# Substitutions in a minibinder against a DUF2750 domain-containing protein

Target, a DUF2750 domain-containing protein: MTQSNTPNVPNDPSERFNLFFKAAATDKKIWLLIDEHGSVMLNTEDEECVPVWPSEEHALMWATGEWEGFTAEPISLAKWKSRWTHGLEDDELSLVVFPDQEGEGIVLYPDEFEMELTKREAKVKK

Starting binder: LRRAAKLKPSERPAYFAMWMLLRMYFLELADEDDAEYVEIIRSWKSAEDYREFREANPEKNRALYERFLELKAQ

Here is the predicted structure of the unmutated complex.
Amino acid sequence: MTQSNTPNVPNDPSERFNLFFKAAATDKKIWLLIDEHGSVMLNTEDEECVPVWPSEEHALMWATGEWEGFTAEPISLAKWKSRWTHGLEDDELSLVVFPDQEGEGIVLYPDEFEMELTKREAKVKK
Amino acid sequence: LRRAAKLKPSERPAYFAMWMLLRMYFLELADEDDAEYVEIIRSWKSAEDYREFREANPEKNRALYERFLELKAQ
Repeated sequence: MTQSNTPNVPNDPSERFNLFFKAAATDKKIWLLIDEHGSVMLNTEDEECVPVWPSEEHALMWATGEWEGFTAEPISLAKWKSRWTHGLEDDELSLVVFPDQEGEGIVLYPDEFEMELTKREAKVKK
Repeated sequence: LRRAAKLKPSERPAYFAMWMLLRMYFLELADEDDAEYVEIIRSWKSAEDYREFREANPEKNRALYERFLELKAQ
């Protein structure tokens, strides 16, 4: 028998935003959902966005249906700041923070995302 | 500051993510037996170079991905 322990996914995108950055700053990692071709990508009319999640479990909630077989991949905050922020900017990609399964989430430019990470890291550290 | 948006799945993956992951794992964790892969990965100057490689070399790309999974499991 398999029981699902559904992680907390608040309905409010602002609440998910705060939960994401608190978790990322505490755990010092960000989670993507990937397969052999790359990451899940979600789009607005004008922007291509890479989704990020606060935990492995949250990312894996998306690994169903058309994304069956995708895996959760952790990226350290250090690697994010040293390589990913710049790379996303060069490819003109944005981020969607902890989207719900209806596809709603707060969208940030990579530099705005890094600024928020740094701000939240300072709050976790005395 | 950006506001909440409703998003739809893209028809294409973000190749950038796999390009970055291959570089992270092979350039930091690969051993001497991975030298050919390391040389290939170092030759990519952009995510587009990776995309072109995988289109031209499907079998080698699959082997590379399988090795990436092994490195990741370490």

All structures and effects reported here were computed predictions, not measurements.

## Helix 1 and the N-terminal segment

F16→L altered a helix 1 residue that lay against target W84, G87, L88, D91 and L93. The variant brought no predicted gain or loss, and the starting binder remained the current lead. Leucine still reached target G87, L88 and D91, suggesting that a smaller hydrophobic side chain covered enough of this patch.

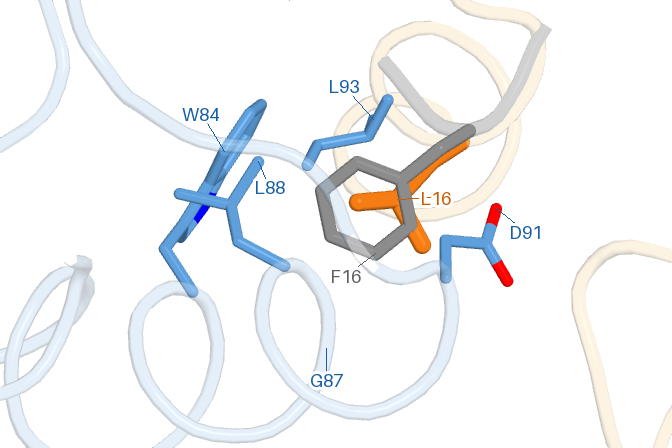
F16→L beside target W84, G87, L88, D91 and L93, with the old side chain gray, the new one orange and target residues blue. The close-ups each come from a single predicted structure, whose polar contacts are dashed; the description keeps to bonds found in a majority of the models.

K8→L/M20→W replaced a loop lysine whose backbone hydrogen-bonded to that of target N43, and a helix 1 methionine resting on target R83 and W84. With both in place, the target was predicted to be engaged far worse than by the current lead. No reliable binding arrangement emerged. The bulky indole may have crowded the target helix, but the two effects could not be separated.

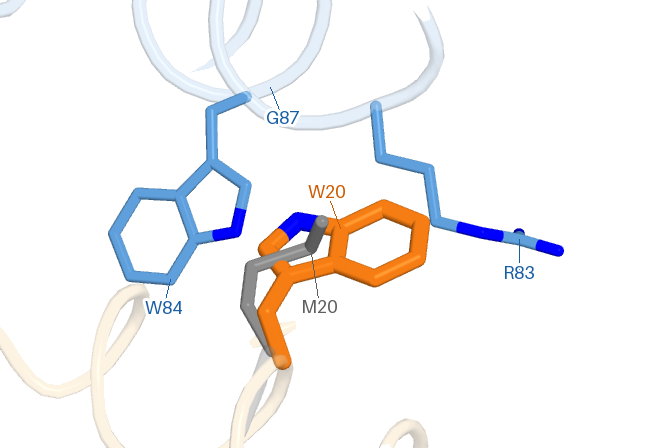
M20→W near target R83, W84 and G87.

A5→P/L21→Y changed a strand residue paired with the backbone of target G105 and a helix 1 leucine touching target I34, E73 and W84. Placed in the current lead, the pair left predicted binding about where it was and was not kept. Proline preserved the backbone bond and met target T44 and V107, while tyrosine added hydrogen bonds to the backbone of target E73 and P74. Both sites apparently had room, although the extra contacts brought no net benefit.

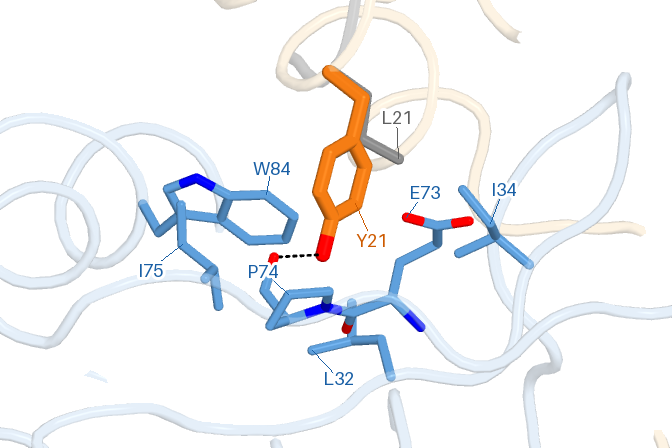
L21→Y among target I34, E73, P74, I75 and W84.

L7→Q replaced a strand leucine nestled among target L42, N43, T44, C49, V96 and V107, with a backbone bond to target G103. The predicted verdict was detrimental. Glutamine hydrogen-bonded to the backbone of target T44 but lost most of the packing, and the binder's backbone bonds to target G103 and G105 disappeared. A polar amide probably suited this largely hydrophobic pocket poorly.

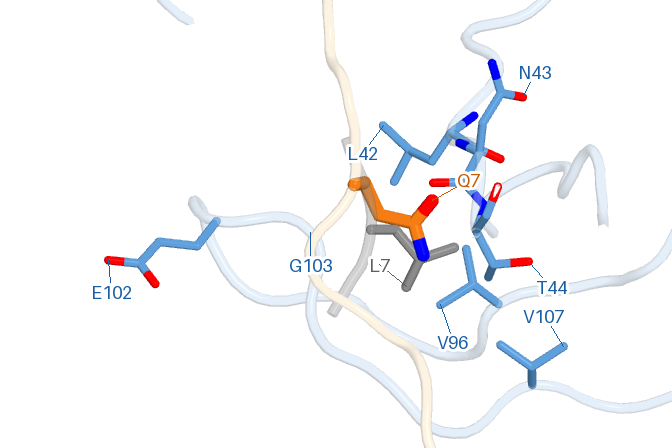
L7→Q with target L42, N43, T44, V96, G103 and V107.

K8→M/Y15→W exchanged the lysine paired with target N43 and a helix 1 tyrosine that only grazed target H37. When these were introduced, predicted binding weakened. Methionine kept the backbone bond and tryptophan remained peripheral, while the hydrogen bond from binder Y25 to target E73 was lost. The contacts did not reveal which substitution was responsible.

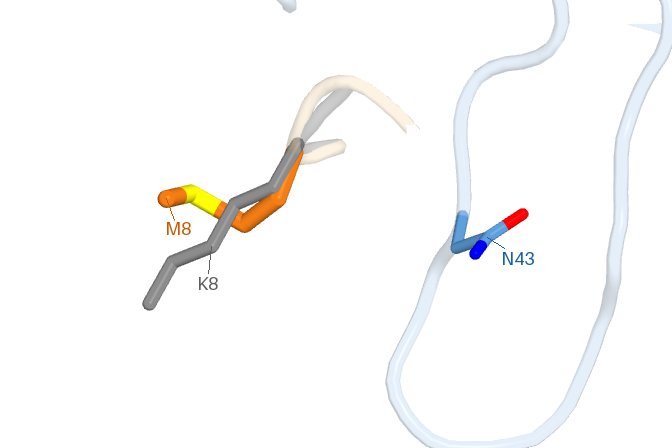
K8→M beside target N43.

## The loop before helix 1 and the surrounding helices

A14→L/Y50→F altered a loop alanine, backbone-bonded to target S39, and a helix 3 tyrosine at the fringe of target E36. In this binder, the pair reduced predicted binding. Leucine kept the bond and reached target M41 and L93, whereas phenylalanine made only glancing contact. The larger side chain may have fitted the loop poorly, though it was not tested alone.

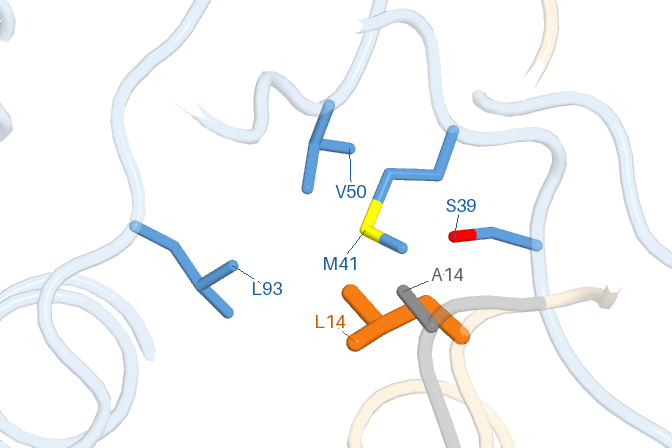
A14→L near target S39, M41, V50 and L93.

Y25→P/K72→Y replaced two partners of target E73: a hydrogen-bonding tyrosine in helix 1 and a salt-bridging lysine in helix 4. The variant was dropped, with far worse predicted binding. It could not be placed confidently on the target. Proline lacks the amide hydrogen needed within a helix and tyrosine lacks lysine's charge, so helix distortion, lost pairing with target E73, or both were plausible causes.

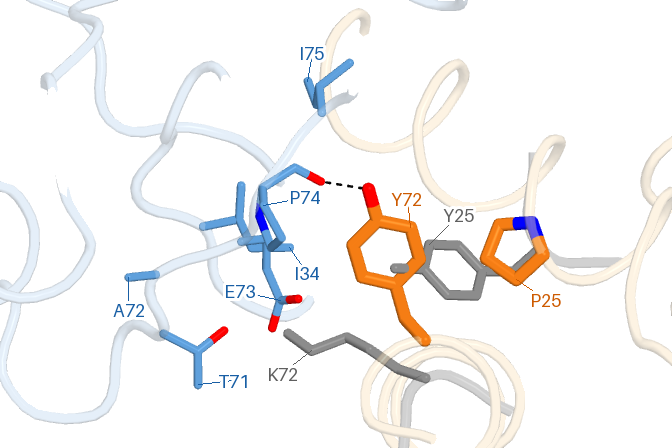
K72→Y and Y25→P around target I34, A72, E73 and I75.

A14→E/F68→L changed the alanine bonded to target S39 and a helix 4 phenylalanine that brushed target I34. With these in place, predicted engagement was poorer than for the current lead. Glutamate kept the backbone bond and touched target M41, which binder R12 no longer packed against, while leucine had no consistent target contact. A charge beside nonpolar target residues may have been costly, as may the loss of the ring.

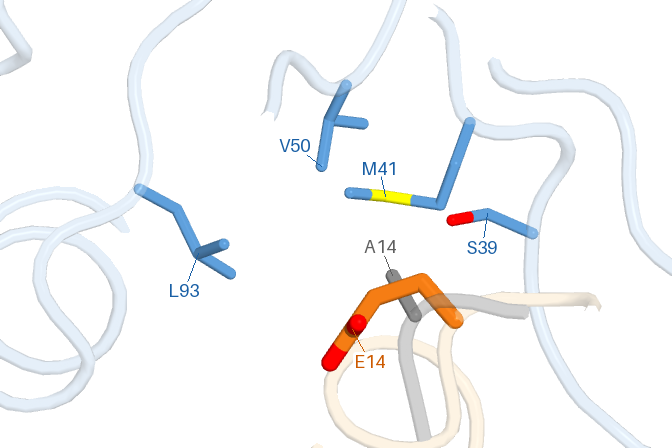
A14→E near target S39, M41, V50 and L93.

A14→S added only a hydroxyl to the alanine paired with target S39. Placed alone in the current lead, it shifted predicted binding unfavorably. Serine retained the backbone bond and gained contact with target M41, so the local contacts offered no clear explanation. The site may have had little tolerance for anything beyond a methyl group.

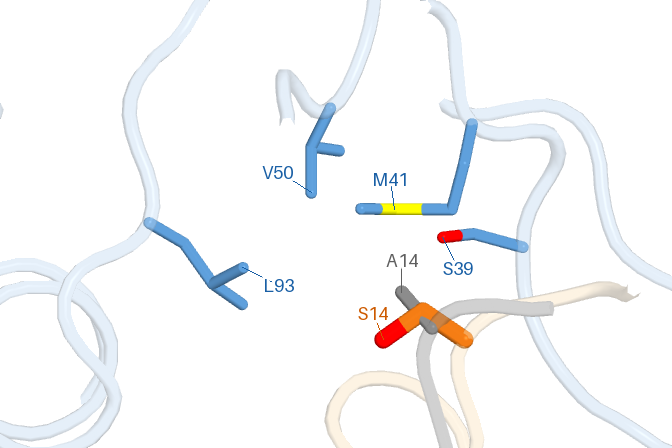
A14→S near target S39, M41, V50 and L93.

F16→Y/M24→D altered the phenylalanine on the target patch around G87 and L88, and a helix 1 methionine lying on target K79 and W84. The computed verdict was detrimental. Tyrosine hydrogen-bonded to the backbone of target R83 and aspartate formed a salt bridge with that residue, but neither packed on target W84. The new polar contacts perhaps failed to repay the lost packing, and aspartate is also a poor helix former.

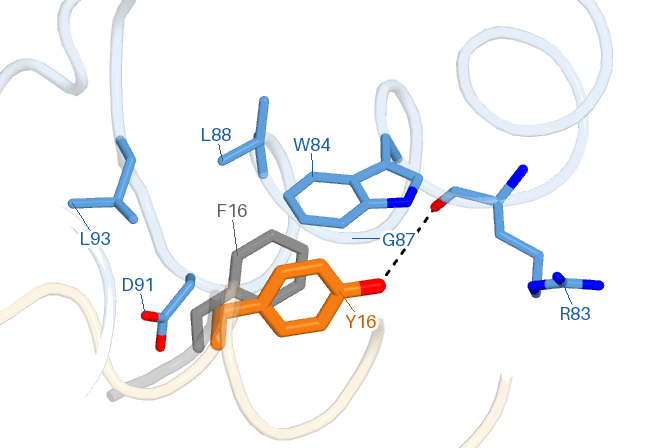
F16→Y with target R83, W84, G87, L88, D91 and L93.

R12→E/F16→Y combined the same tyrosine with a charge reversal at a loop arginine that lay on target M41 and formed a salt bridge with target E48. When the pair was introduced, modelled binding weakened. Glutamate lost the bridge and scarcely reached target M41, while tyrosine kept most of the phenylalanine's contacts. Removing the positive partner of target E48 was a likely contributor, although this was not isolated.

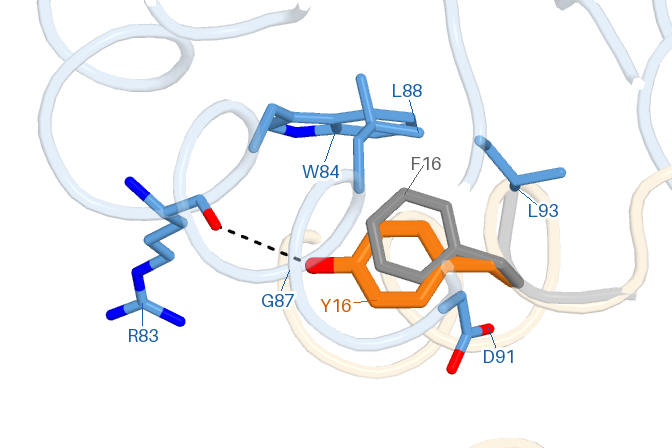
F16→Y beside target W84, G87, L88, D91 and L93.

K8→R/S10→T changed the lysine paired with target N43 and a loop serine that hydrogen-bonded to target N43 and to the backbone of target M41. In this binder, the pair sharply reduced predicted binding. No dependable complex was modelled, despite the conservative chemistry. Threonine's branched side chain might have disturbed the closely paired loop, but there were no contacts from which to judge.

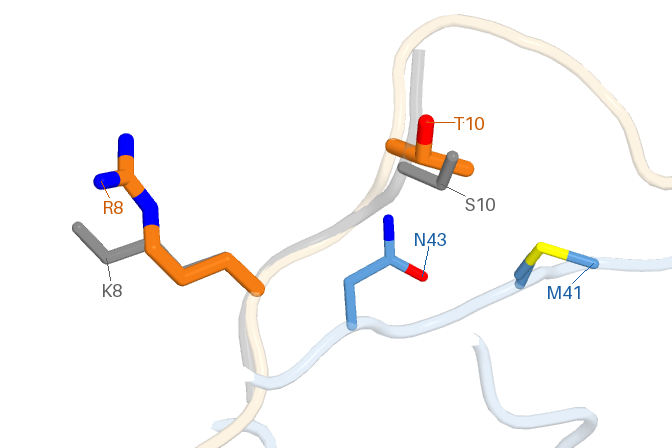
S10→T and K8→R beside target M41 and N43.

M20→Y replaced the methionine resting on target R83 and W84. The variant was predicted to bind worse and was dropped. Tyrosine stayed on target W84 but left R83, instead hydrogen-bonding to the backbone of target G87. Together with the earlier tryptophan variant, this suggested that a flexible chain fitted here better than a large ring.

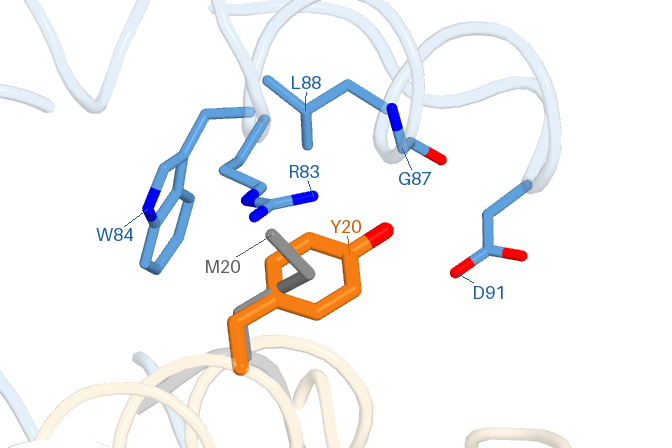
M20→Y with target R83, W84, G87 and L88.

F16→Y/A17→L altered the phenylalanine over target G87 and L88 and the adjacent alanine, which sat against target S39 and W84. With both in place, the target was predicted to be engaged far worse. No convincing bound structure was obtained. Since the other Y16 variants had still docked, leucine overfilling a tight space was the likelier cause.

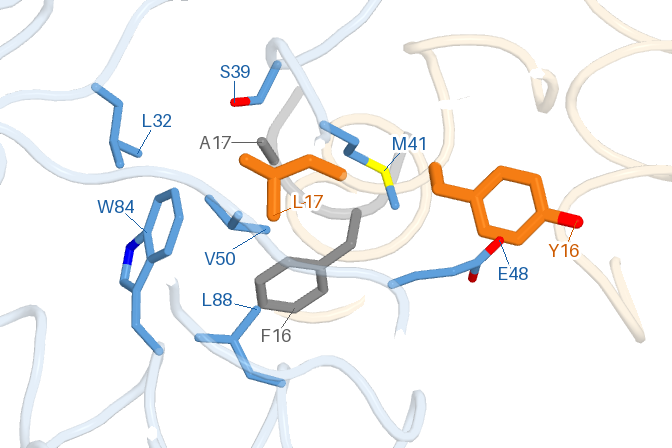
A17→L and F16→Y among target L32, S39, M41, V50, W84 and L88.

A14→V put a branched side chain on the residue backbone-bonded to target S39. In the current lead, it shifted modelled binding unfavorably. Valine touched target M41, but the backbone bond was lost. Leucine, glutamate, serine and valine had all gained that contact in poorer variants, consistent with a site best suited to alanine's small size.

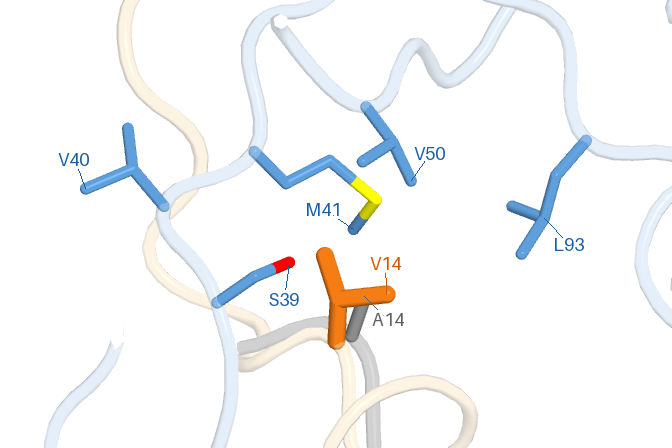
A14→V near target S39, V40, M41 and L93.

## Residues facing target E36, H37 and K79

Y15→E/Y50→F replaced two tyrosines that only skimmed target H37 and E36, respectively. The predicted verdict was beneficial, and the variant became the current lead. Both new residues stayed peripheral, while binder M18 gained contact with target I34 and binder K72 hydrogen-bonded to the backbone of target A72. A subtle reseating of the helices was possible. Because Y50→F had also appeared in a poorer variant with A14→L, neither substitution could be credited alone.

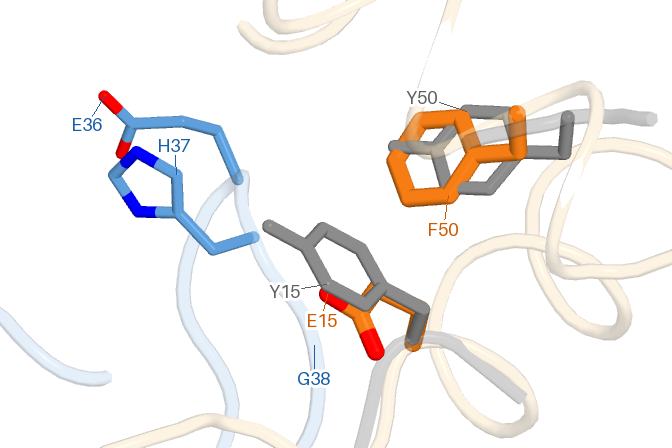
Y50→F and Y15→E near target E36, H37 and G38.

S10→A/Y65→D changed the serine paired with target M41 and a helix 4 tyrosine lying over target D35 and E36. When these were introduced into the new lead, predicted binding weakened, and they were discarded. Alanine preserved the contacts with target M41. Aspartate, however, placed a negative charge beside target E36, and the salt bridge from binder R62 to that glutamate disappeared, making repulsion a plausible cause.

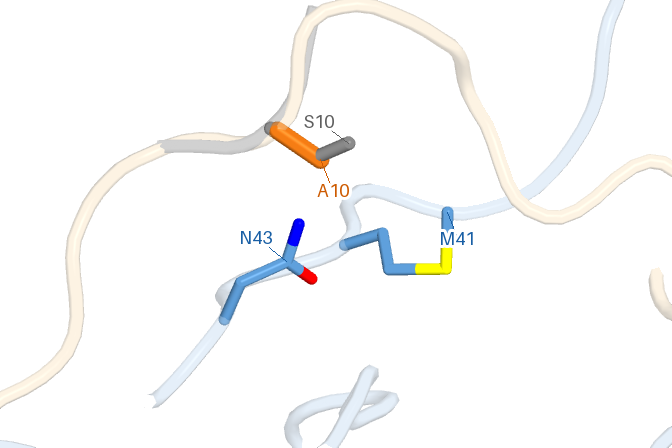
S10→A beside target M41 and N43.

M24→E/F53→W replaced a methionine that now touched only target K79 and a helix 3 phenylalanine with no persistent target contact. In this binder, the pair boosted predicted binding and was carried forward. Glutamate kept the packing on target K79 and added a salt bridge to it, which the shorter aspartate had not done in its earlier variant. This pairing plausibly helped, although tryptophan, still away from the target, could have acted through the binder's fold.

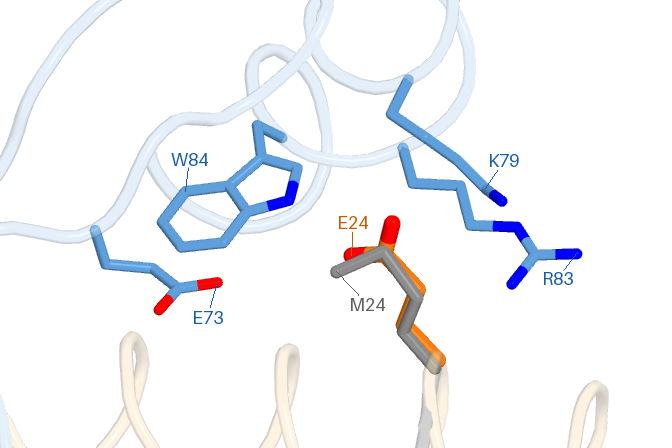
M24→E with target E73, K79, R83 and W84.

R54→Y altered a helix 3 arginine that rested on target H37. The variant was predicted to bind better and became the current lead. Tyrosine also lay against target H37, and binder N61 gained a hydrogen bond to the backbone of target E36. An aromatic ring may have offered the histidine a better packing surface than the flexible arginine had.

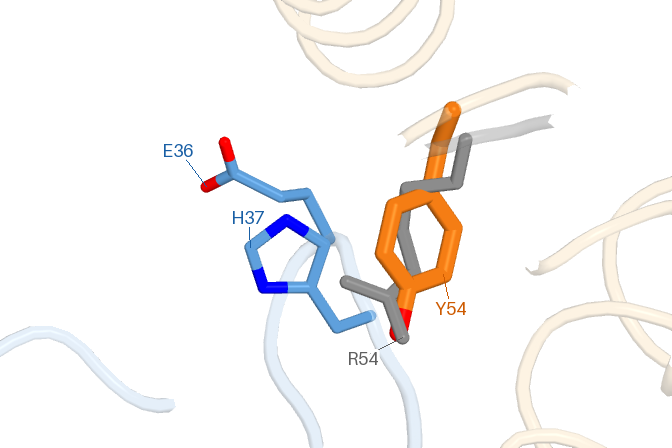
R54→Y beside target E36 and H37.

## The assembled interface

The best design carried Y15→E/M24→E/Y50→F/F53→W/R54→Y. It was predicted to bind far better than the starting binder, with a confidently modelled interface.

Final binder: LRRAAKLKPSERPAEFAMWMLLREYFLELADEDDAEYVEIIRSWKSAEDFREWYEANPEKNRALYERFLELKAQ

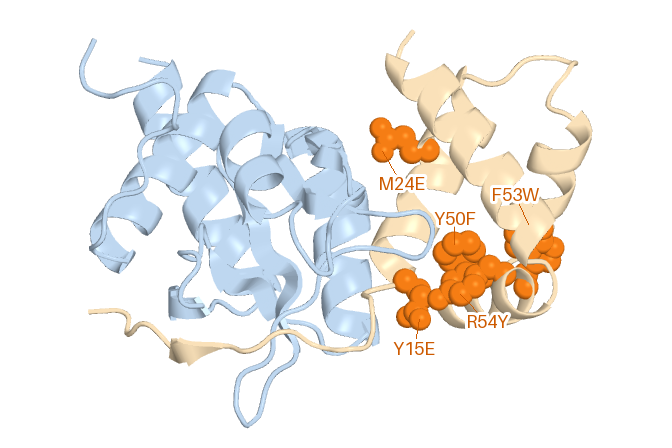
The final complex, with the target pale blue, the binder pale orange and side chains that differ from the start shown as orange spheres.

The predictions favored an extended binder segment whose backbone paired with target G105, G103, N43, M41 and S39, anchored by hydrophobic L7 in the pocket around target L42, V96 and V107. Along helix 1, they favored alanine at 14 and probably 17, a nonpolar residue at 16, and flexible methionine at 20. Binder A17, M20 and L21 covered target W84.

Around this core, the favored designs matched the target's charges: binder R12 faced target E48, binder K72 and the hydroxyl of Y25 faced target E73, and acidic residues at 24 and 28 faced target K79. Aromatic residues at 50, 54 and 65 covered the target loop from D35 to H37.

The predictions argued against glutamine at binder position 7, anything larger than alanine at 14, and large rings at 20. Less certainly, because these came in pairs, they disfavored replacing K8, branching at 10, leucine at 17, proline at 25, and acidic residues at 12 or 65, opposite the target's own glutamates.